Interviewer: The target is a DUF4363 family protein from Bacillaceae, with this sequence: MNKLLVLCCFLFLTACTNQIGGKPFFEHIDKLEDGLDQPNWEELSIQAKELKKMYEKNKWKIQLLGDEGEYESLNESLNNLLATIKEEDALTTRMELATILTLFEDIYSL

The starting design is a 69-residue minibinder: QNLADLSTEELLALAERYKEDTERQVREFAERNPGQPALVAAVKKEITRIVKRIILEIFDEVRRQRAAA

Modelled complex:
Amino acid sequence: MNKLLVLCCFLFLTACTNQIGGKPFFEHIDKLEDGLDQPNWEELSIQAKELKKMYEKNKWKIQLLGDEGEYESLNESLNNLLATIKEEDALTTRMELATILTLFEDIYSL
Amino acid sequence: QNLADLSTEELLALAERYKEDTERQVREFAERNPGQPALVAAVKKEITRIVKRIILEIFDEVRRQRAAA
């Protein structure tokens, strides 16, 4: 009886050990990635600016969780993302999103 | 130490101290083990994992204090 309750608690704990936050960032990145299949560049620009605003609002946490290379690269890649969207360059936009995704995964993972 | 006894400013300074200590420990380990980048990366990952858990507890208390303000 108590062993099943302990096992359930352990399974919930292990389910949480890989990602330690950042869900709104991952959701925004997924939305941007999906939007590149048939791009509306004005809408993509709005979404990317919202992502950058979220980054700036949470920068204090990001700077504590990530090392200097990670959060400096993240800041640079977010600016590059805005630039690639302004140029309407889907290939480089996808590349920047992949970089941004990797950096958020490193920062928000155990 | 009870995190609730610290102010928000003290909590953030504590988190910065843990981060700085982690960076120092990884650097010293790398200096003692030159030519072993895979080992250094693995040690960095484990120390970072432990310290991230501590920093997350600090963040939870900061969030609680800001919600109460």
């Amino acid at each position: 009886m108590n062993k099943l309750l302990v096992l359930c608690c352990f399974l919930f704990l292990t389910a949480c050990t890989n990602q330690i936050g950042g869900k709104p960032f991952f959701e925004h990145i997924d939305k941007l990635e999906d939007g590149l299949d048939q791009p509306n560049w004005e809408e993509l620009s709005i979404q990317a600016k919202e992502l950058k605003k979220m980054y700036e609002k949470n920068k204090w946490k990001i700077q504590l969780l990530g090392d200097e290379g990670e959060y400096e690269s993240l800041n640079e890649s977010l600016n590059n993302l805005l630039a690639t969207i302004k140029e309407e360059d889907a290939l480089t936009t996808r590349m920047e999103l992949a970089t941004i995704l990797t950096l958020f995964e490193d920062i928000y993972s155990l | 130490q009870n995190l609730a006894d610290l102010s928000t400013e003290e909590l953030l300074a504590l988190a910065e101290r843990y981060k700085e200590d982690t960076e120092r420990q990884v650097r010293e380990f790398a200096e003692r083990n030159p030519g072993q980048p895979a080992l250094v990366a693995a040690v960095k990952k484990e120390i970072t994992r432990i310290v991230k858990r501590i920093i997350l507890e600090i963040f939870d208390e900061v969030r609680r204090q800001r919600a109460a303000a």

Where do the two meet?

Designer: Two binder helices cover the target's helical patch of W60, K61, L64 and L65. Helix 1 contributes L12, A15, E16 and K19, while F59 on helix 2 lies against the whole patch. Also on helix 2, K44 pairs with target D67, L56 touches target I20, and R49, K52 and R53 gather around the target's terminal L110. All the structures and binding effects here are model predictions, so experiments might show something different.

Interviewer: Each step is compared with the incumbent, the best design so far. Give me a call on T48R+R63D: keep, cut, or indifferent?

Designer: Keep; predicted binding improves, and this becomes the incumbent. Neither helix 2 position has a steady contact beforehand. Now R48 hydrogen-bonds to the backbone of target L65, and D63 forms a salt bridge with target K61, although binder K19 loses its bond to the backbone of target G66. Either mutation could supply the gain.

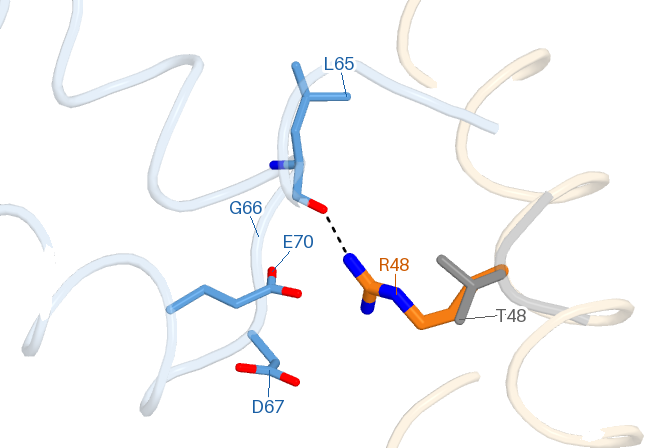
T48R near target L65, G66, D67 and E70, with the old side chain gray, the new one orange and target residues blue. Only one of the repeated predictions is pictured each time, with dashes for its possible hydrogen bonds; the description keeps to bonds found in a majority of the models.

Interviewer: Does binding survive A15G+D63T intact?

Designer: Yes, it is predicted to be about the same, so the incumbent stays. On helix 1, glycine only grazes target L64, where alanine rests against it, and T63 gives up the bridge to target K61. New contacts may compensate: binder K19 bonds to the backbone of target Q63, and binder I55 meets target L65.

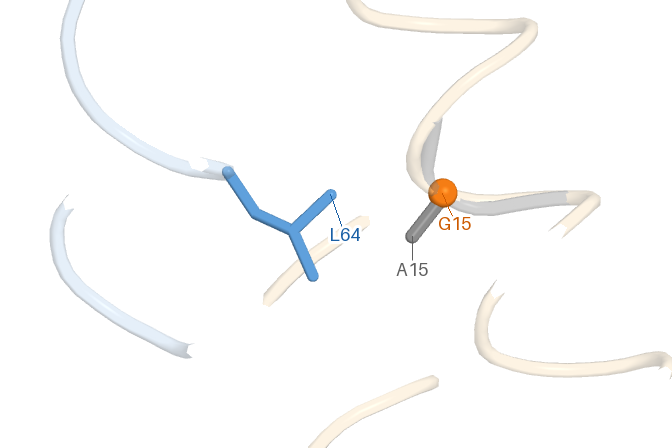
A15G beside target L64, with the old binder laid onto the new pose.

Interviewer: Explain what R48H does to binding.

Designer: It impairs predicted binding. Histidine loses arginine's bond to the backbone of target L65 and merely brushes target D67. It is shorter and usually uncharged, which probably suits this acidic neighborhood less well, even though binder K19 regains its bond to target G66.

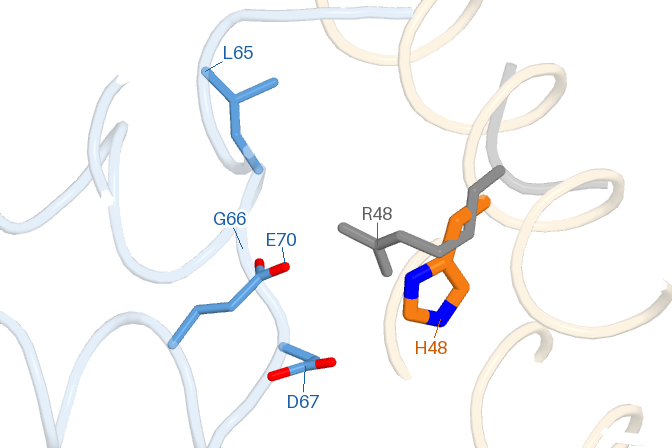
R48H with target L65, G66, D67 and E70.

Interviewer: Which direction does the affinity move with K19R?

Designer: Nowhere much; computed affinity stays put, and K19 remains. On helix 1, lysine lies against target Q63 and L64, and arginine retains the L64 contact. Both have a long hydrocarbon stem, which may be what that leucine needs.

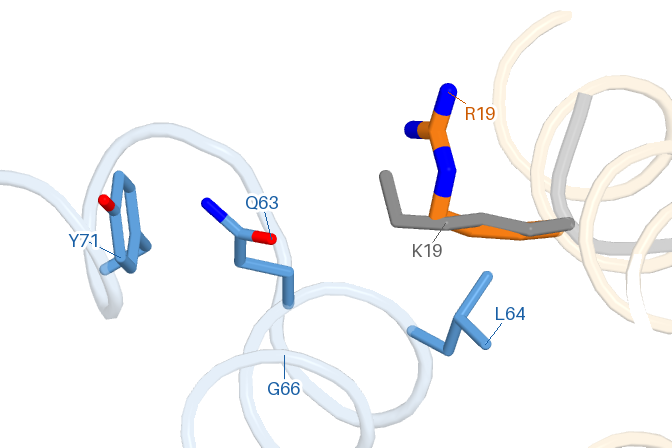
K19R with target Q63, L64, G66 and Y71.

Interviewer: Keep, cut, or indifferent on K19G?

Designer: Cut; predicted binding worsens sharply. Glycine removes the side chain that covers target Q63 and L64, and it tends to loosen helices. Either could matter, but the variant cannot be placed reliably on the target, so its contacts are unknown.

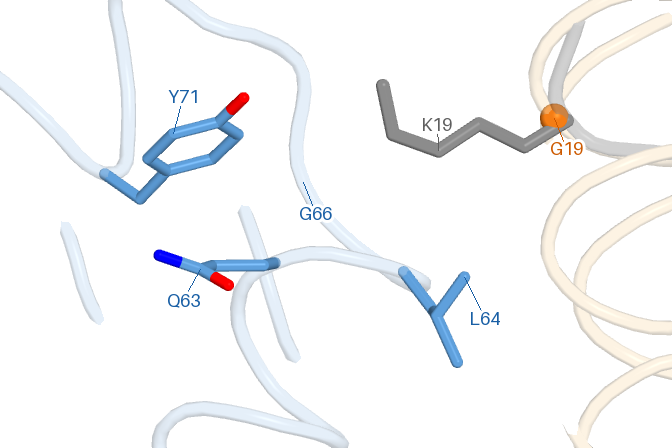
K19G laid onto the earlier design's pose, with target Q63, L64, G66 and Y71.

Interviewer: Does binding come through F59W intact?

Designer: No, it is expected to weaken. Phenylalanine fits among target W60, K61, L64 and L65, whereas tryptophan yields no trustworthy arrangement of the complex. I infer that its larger double ring is too bulky there.

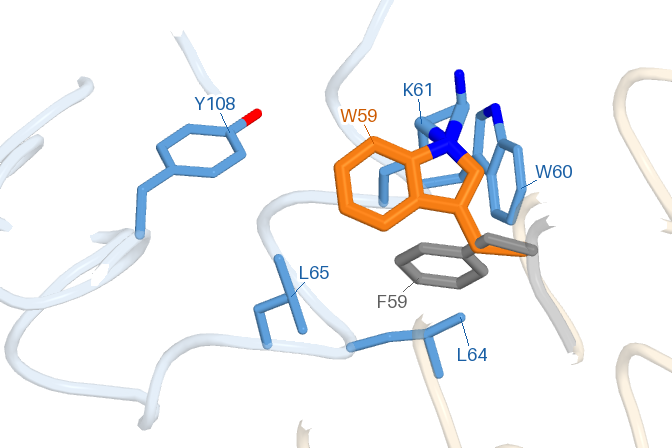
F59W with target W60, K61, L64, L65 and Y108.

Interviewer: What does R48I do to binding?

Designer: It impairs modelled binding. The bond to target L65 disappears, and isoleucine finds no lasting partner. Binder A15 also leaves target L64, while binder K19 recovers its bond to target G66. A branched hydrocarbon side chain cannot donate a hydrogen bond, so this again suggests a need for reach and a polar tip.

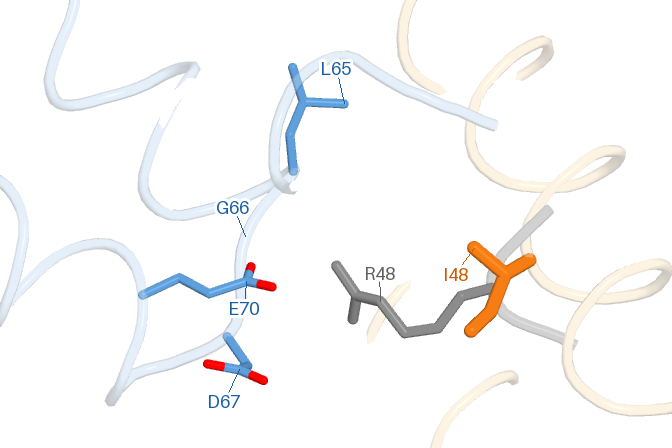
R48I with target L65, G66, D67 and E70.

Interviewer: Which way does affinity go with L56K?

Designer: It stays about level in the prediction, so L56 remains. This helix 2 leucine touches target I20 and L65. Lysine keeps only I20, and binder I55 picks up L65. The site seems exposed enough to tolerate a charged tip.

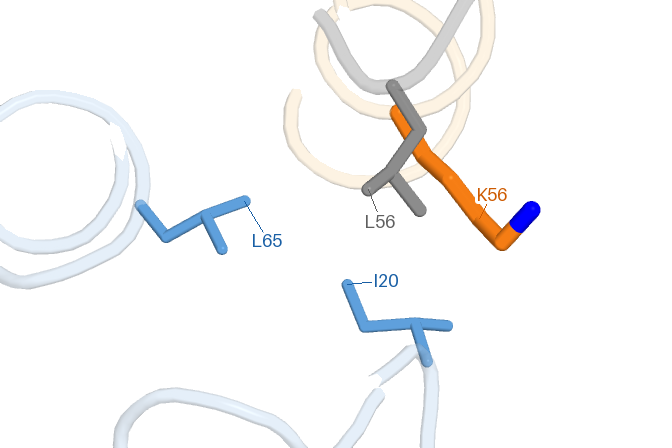
L56K with target I20 and L65.

Interviewer: Give me a call on I55M.

Designer: Keep; predicted binding improves, and M55 joins R48 and D63 in the incumbent. From helix 2, isoleucine scarcely reaches target L64 and L65, while methionine settles against both. Its longer, flexible chain probably fills a hydrophobic gap. Binder K19 also gains a bond to the backbone of target Q63.

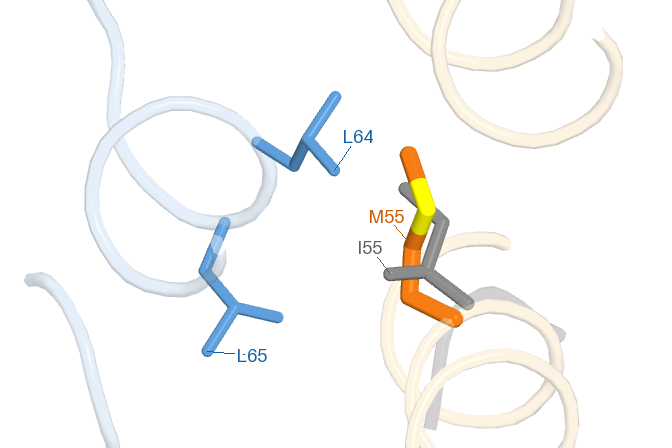
I55M with target L64 and L65.

Interviewer: Does binding survive F59M?

Designer: Yes, essentially intact as modelled, though the incumbent keeps F59. Methionine holds on to target W60, K61 and L65 and lets go of L64. An aromatic ring therefore seems optional if the replacement is hydrophobic and can adapt to the patch.

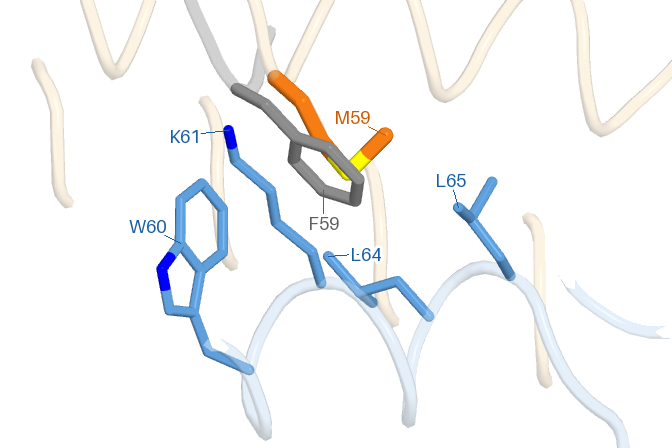
F59M with target W60, K61, L64 and L65.

Interviewer: Explain the effect of K45L+F59W.

Designer: It severely impairs predicted binding, leaving no dependable pose to read. In the incumbent, K45 on helix 2 only skims target L110, while F59 occupies the patch around target W60. F59W is already unfavorable alone, in an earlier incumbent, but the share due to K45L is not isolated.

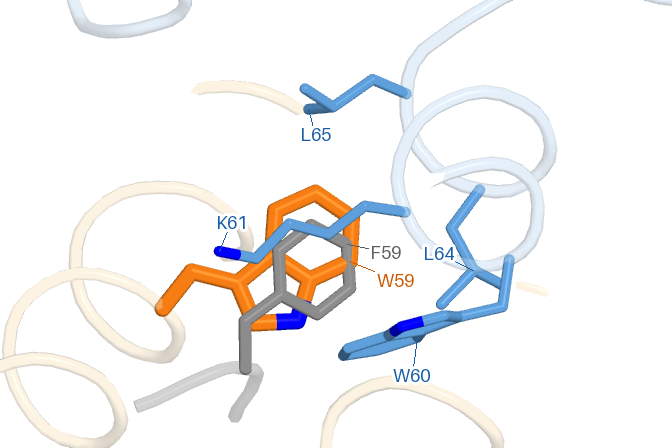
F59W with target W60, K61, L64 and L65.

Interviewer: With M55 in place, which direction does K19G move the affinity?

Designer: Downward, by the prediction. Lysine bonds to the backbone of target Q63 and leans on target L64, and glycine makes no stable contact. Given that arginine is tolerated, a long side chain here appears useful with either residue at binder position 55.

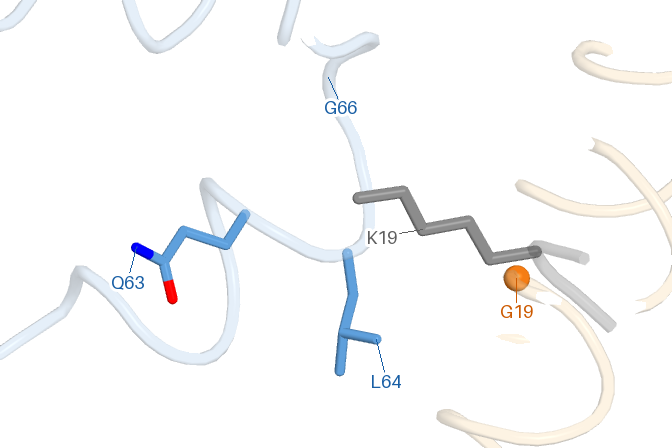
K19G with target Q63, L64 and G66.

Interviewer: What is your call on F59L?

Designer: Cut; computed binding worsens. Leucine touches the same target residues as phenylalanine, so its own contacts don't explain this. Nearby, binder K52 loses target L65 and binder M55 loses target L64, although K19 gains a bond to target G66. Perhaps the shorter, branched leucine seats the helix less well than phenylalanine or methionine.

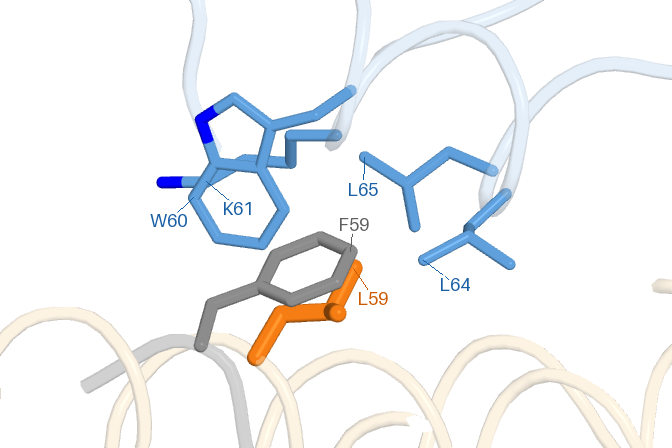
F59L with target W60, K61, L64 and L65.

Interviewer: Does binding survive M55E+L56I intact?

Designer: No, it is predicted to weaken. E55 keeps methionine's contact with target L64 but loses L65, while I56 touches target I20 just as leucine does. A negative charge beside two leucines is the likelier cause, though the mutations are not separated.

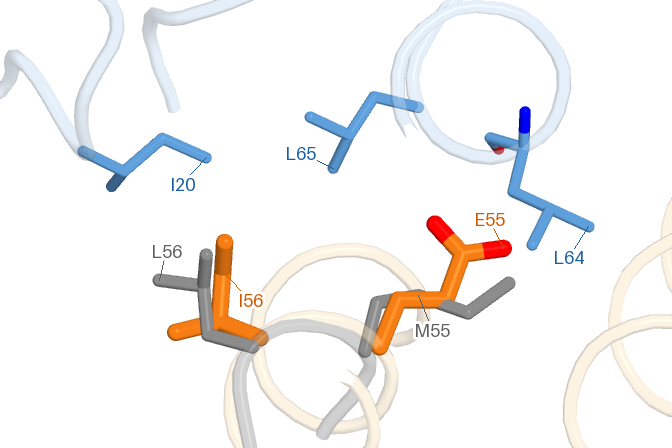
M55E+L56I with target I20, L64 and L65.

Interviewer: Explain what A15W does to binding.

Designer: It greatly impairs expected binding. Binder A15 sits against target L64, and with tryptophan the binder's placement becomes uncertain. Since glycine is tolerated in an earlier pair, the likely problem is a lack of room.

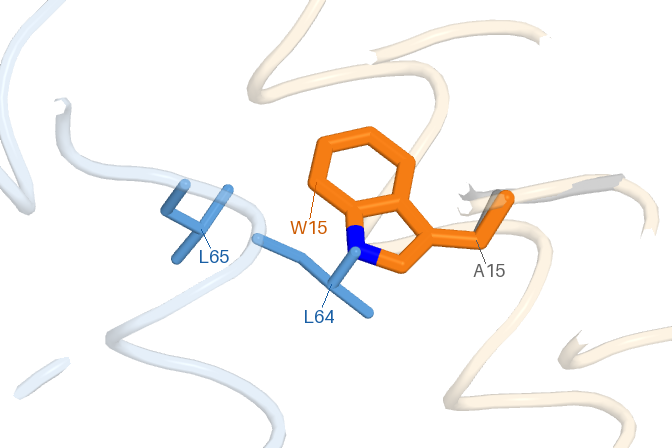
A15W laid onto the earlier design's pose, with target L64 and L65.

Interviewer: Where does affinity move with R49K?

Designer: Predicted affinity hardly moves, and R49 stays. Both side chains reach from helix 2 to lie against target L110, so these two long, positive residues look interchangeable here.

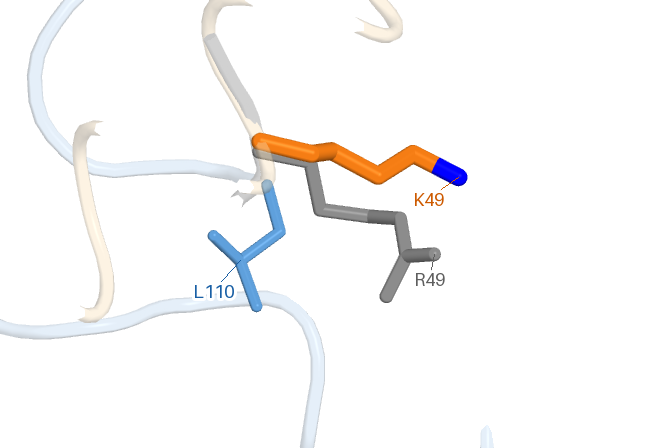
R49K beside target L110.

Interviewer: Keep, cut, or indifferent on R53P?

Designer: Keep; predicted binding improves greatly, and P53 enters the incumbent. Arginine rests on target L110, while proline has no steady contact, but its neighbors rearrange. Binder K45, R48 and K52 gain hydrogen bonds to the backbones of target L110, D106 and Q19, respectively. Binder R49 leaves target L110, and K52 gives up target L65 and D106. Proline lacks the backbone hydrogen that a regular helix uses, so it may bend helix 2 and reposition those side chains.

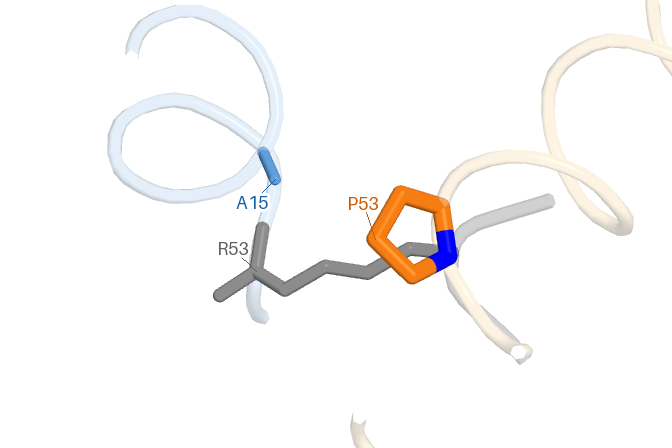
R53P with the target's A15, the old binder laid onto the new pose.

Interviewer: Does binding survive R48S intact?

Designer: No, modelled binding weakens. R48 now has a salt bridge with target E70 as well as its bond to D106, and serine replaces these with a glancing touch on target L110. Binder K52 also loses its bonds to the backbones of target Q19, I20 and Y108. Some older contacts return, including binder R49 on target L110, which suggests that arginine helps hold the new arrangement.

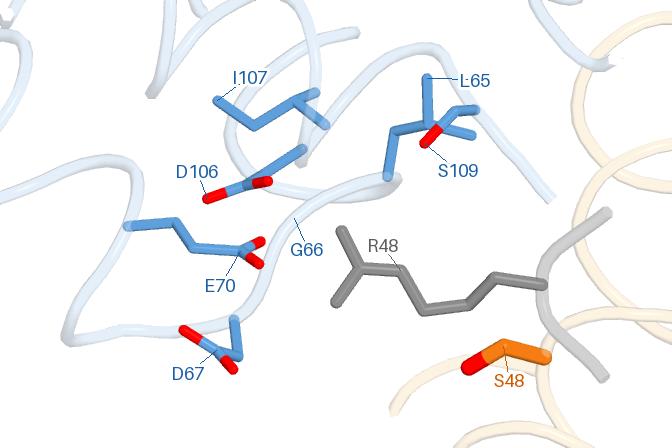
R48S with target residues including D67, E70, D106 and S109.

Interviewer: What does K44S+D63V do to binding?

Designer: It strongly impairs predicted binding. On helix 2, S44 loses lysine's salt bridges to target D67 and E70, and V63 trades the bridge to target K61 for a faint contact with W60. Binder R48 also loses target E70 and D106. New contacts, such as a bridge from binder K45 to target D106, apparently fail to compensate. The earlier tolerance of A15G+D63T points toward K44S, but that involves a different substitution and incumbent, so neither mutation can take the blame alone.

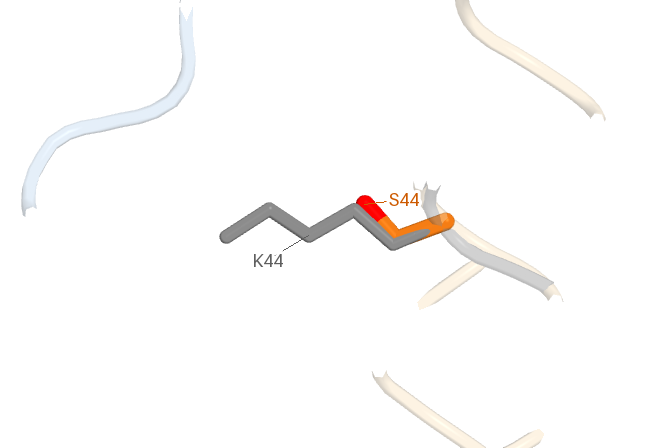
K44S, with the old binder laid onto the new pose and no target residue close enough to draw.

Interviewer: Which design comes out best overall?

Designer: The one carrying T48R+R53P+I55M+R63D. It is predicted to bind far better than the start, with a confidently modelled interface. Its sequence is: QNLADLSTEELLALAERYKEDTERQVREFAERNPGQPALVAAVKKEIRRIVKPIMLEIFDEVDRQRAAA

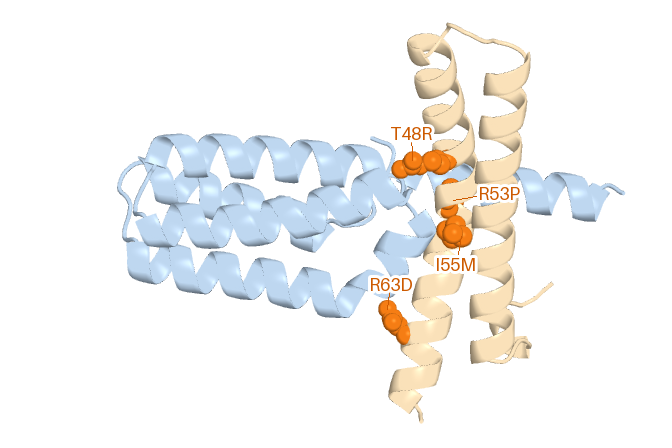
The whole final complex, with the target pale blue, the binder pale orange and side chains that differ from the start as orange spheres.

Interviewer: What does this target want from a binder?

Designer: The predictions favor closely fitted hydrophobic cover for target W60, L64 and L65. On the binder, that means phenylalanine or methionine at 59, methionine at 55, a small residue at 15, and lysine or arginine at 19.

Around that core, they favor complementary charges: binder K44 and R48 facing the target's acidic D67 and E70 region and, less certainly, binder D63 facing target K61. Binder K45 and K52 supply hydrogen bonds to the target's backbone, apparently helped by proline at 53. Binder positions 49 and 56 both accept lysine, at least before that proline is present.

They disfavor tryptophan at binder position 15 or 59, leucine at 59, glycine at 19, and histidine, isoleucine or serine at 48. Paired mutations also argue against a negative charge at 55 and against removing the salt bridges at 44 and 63 together.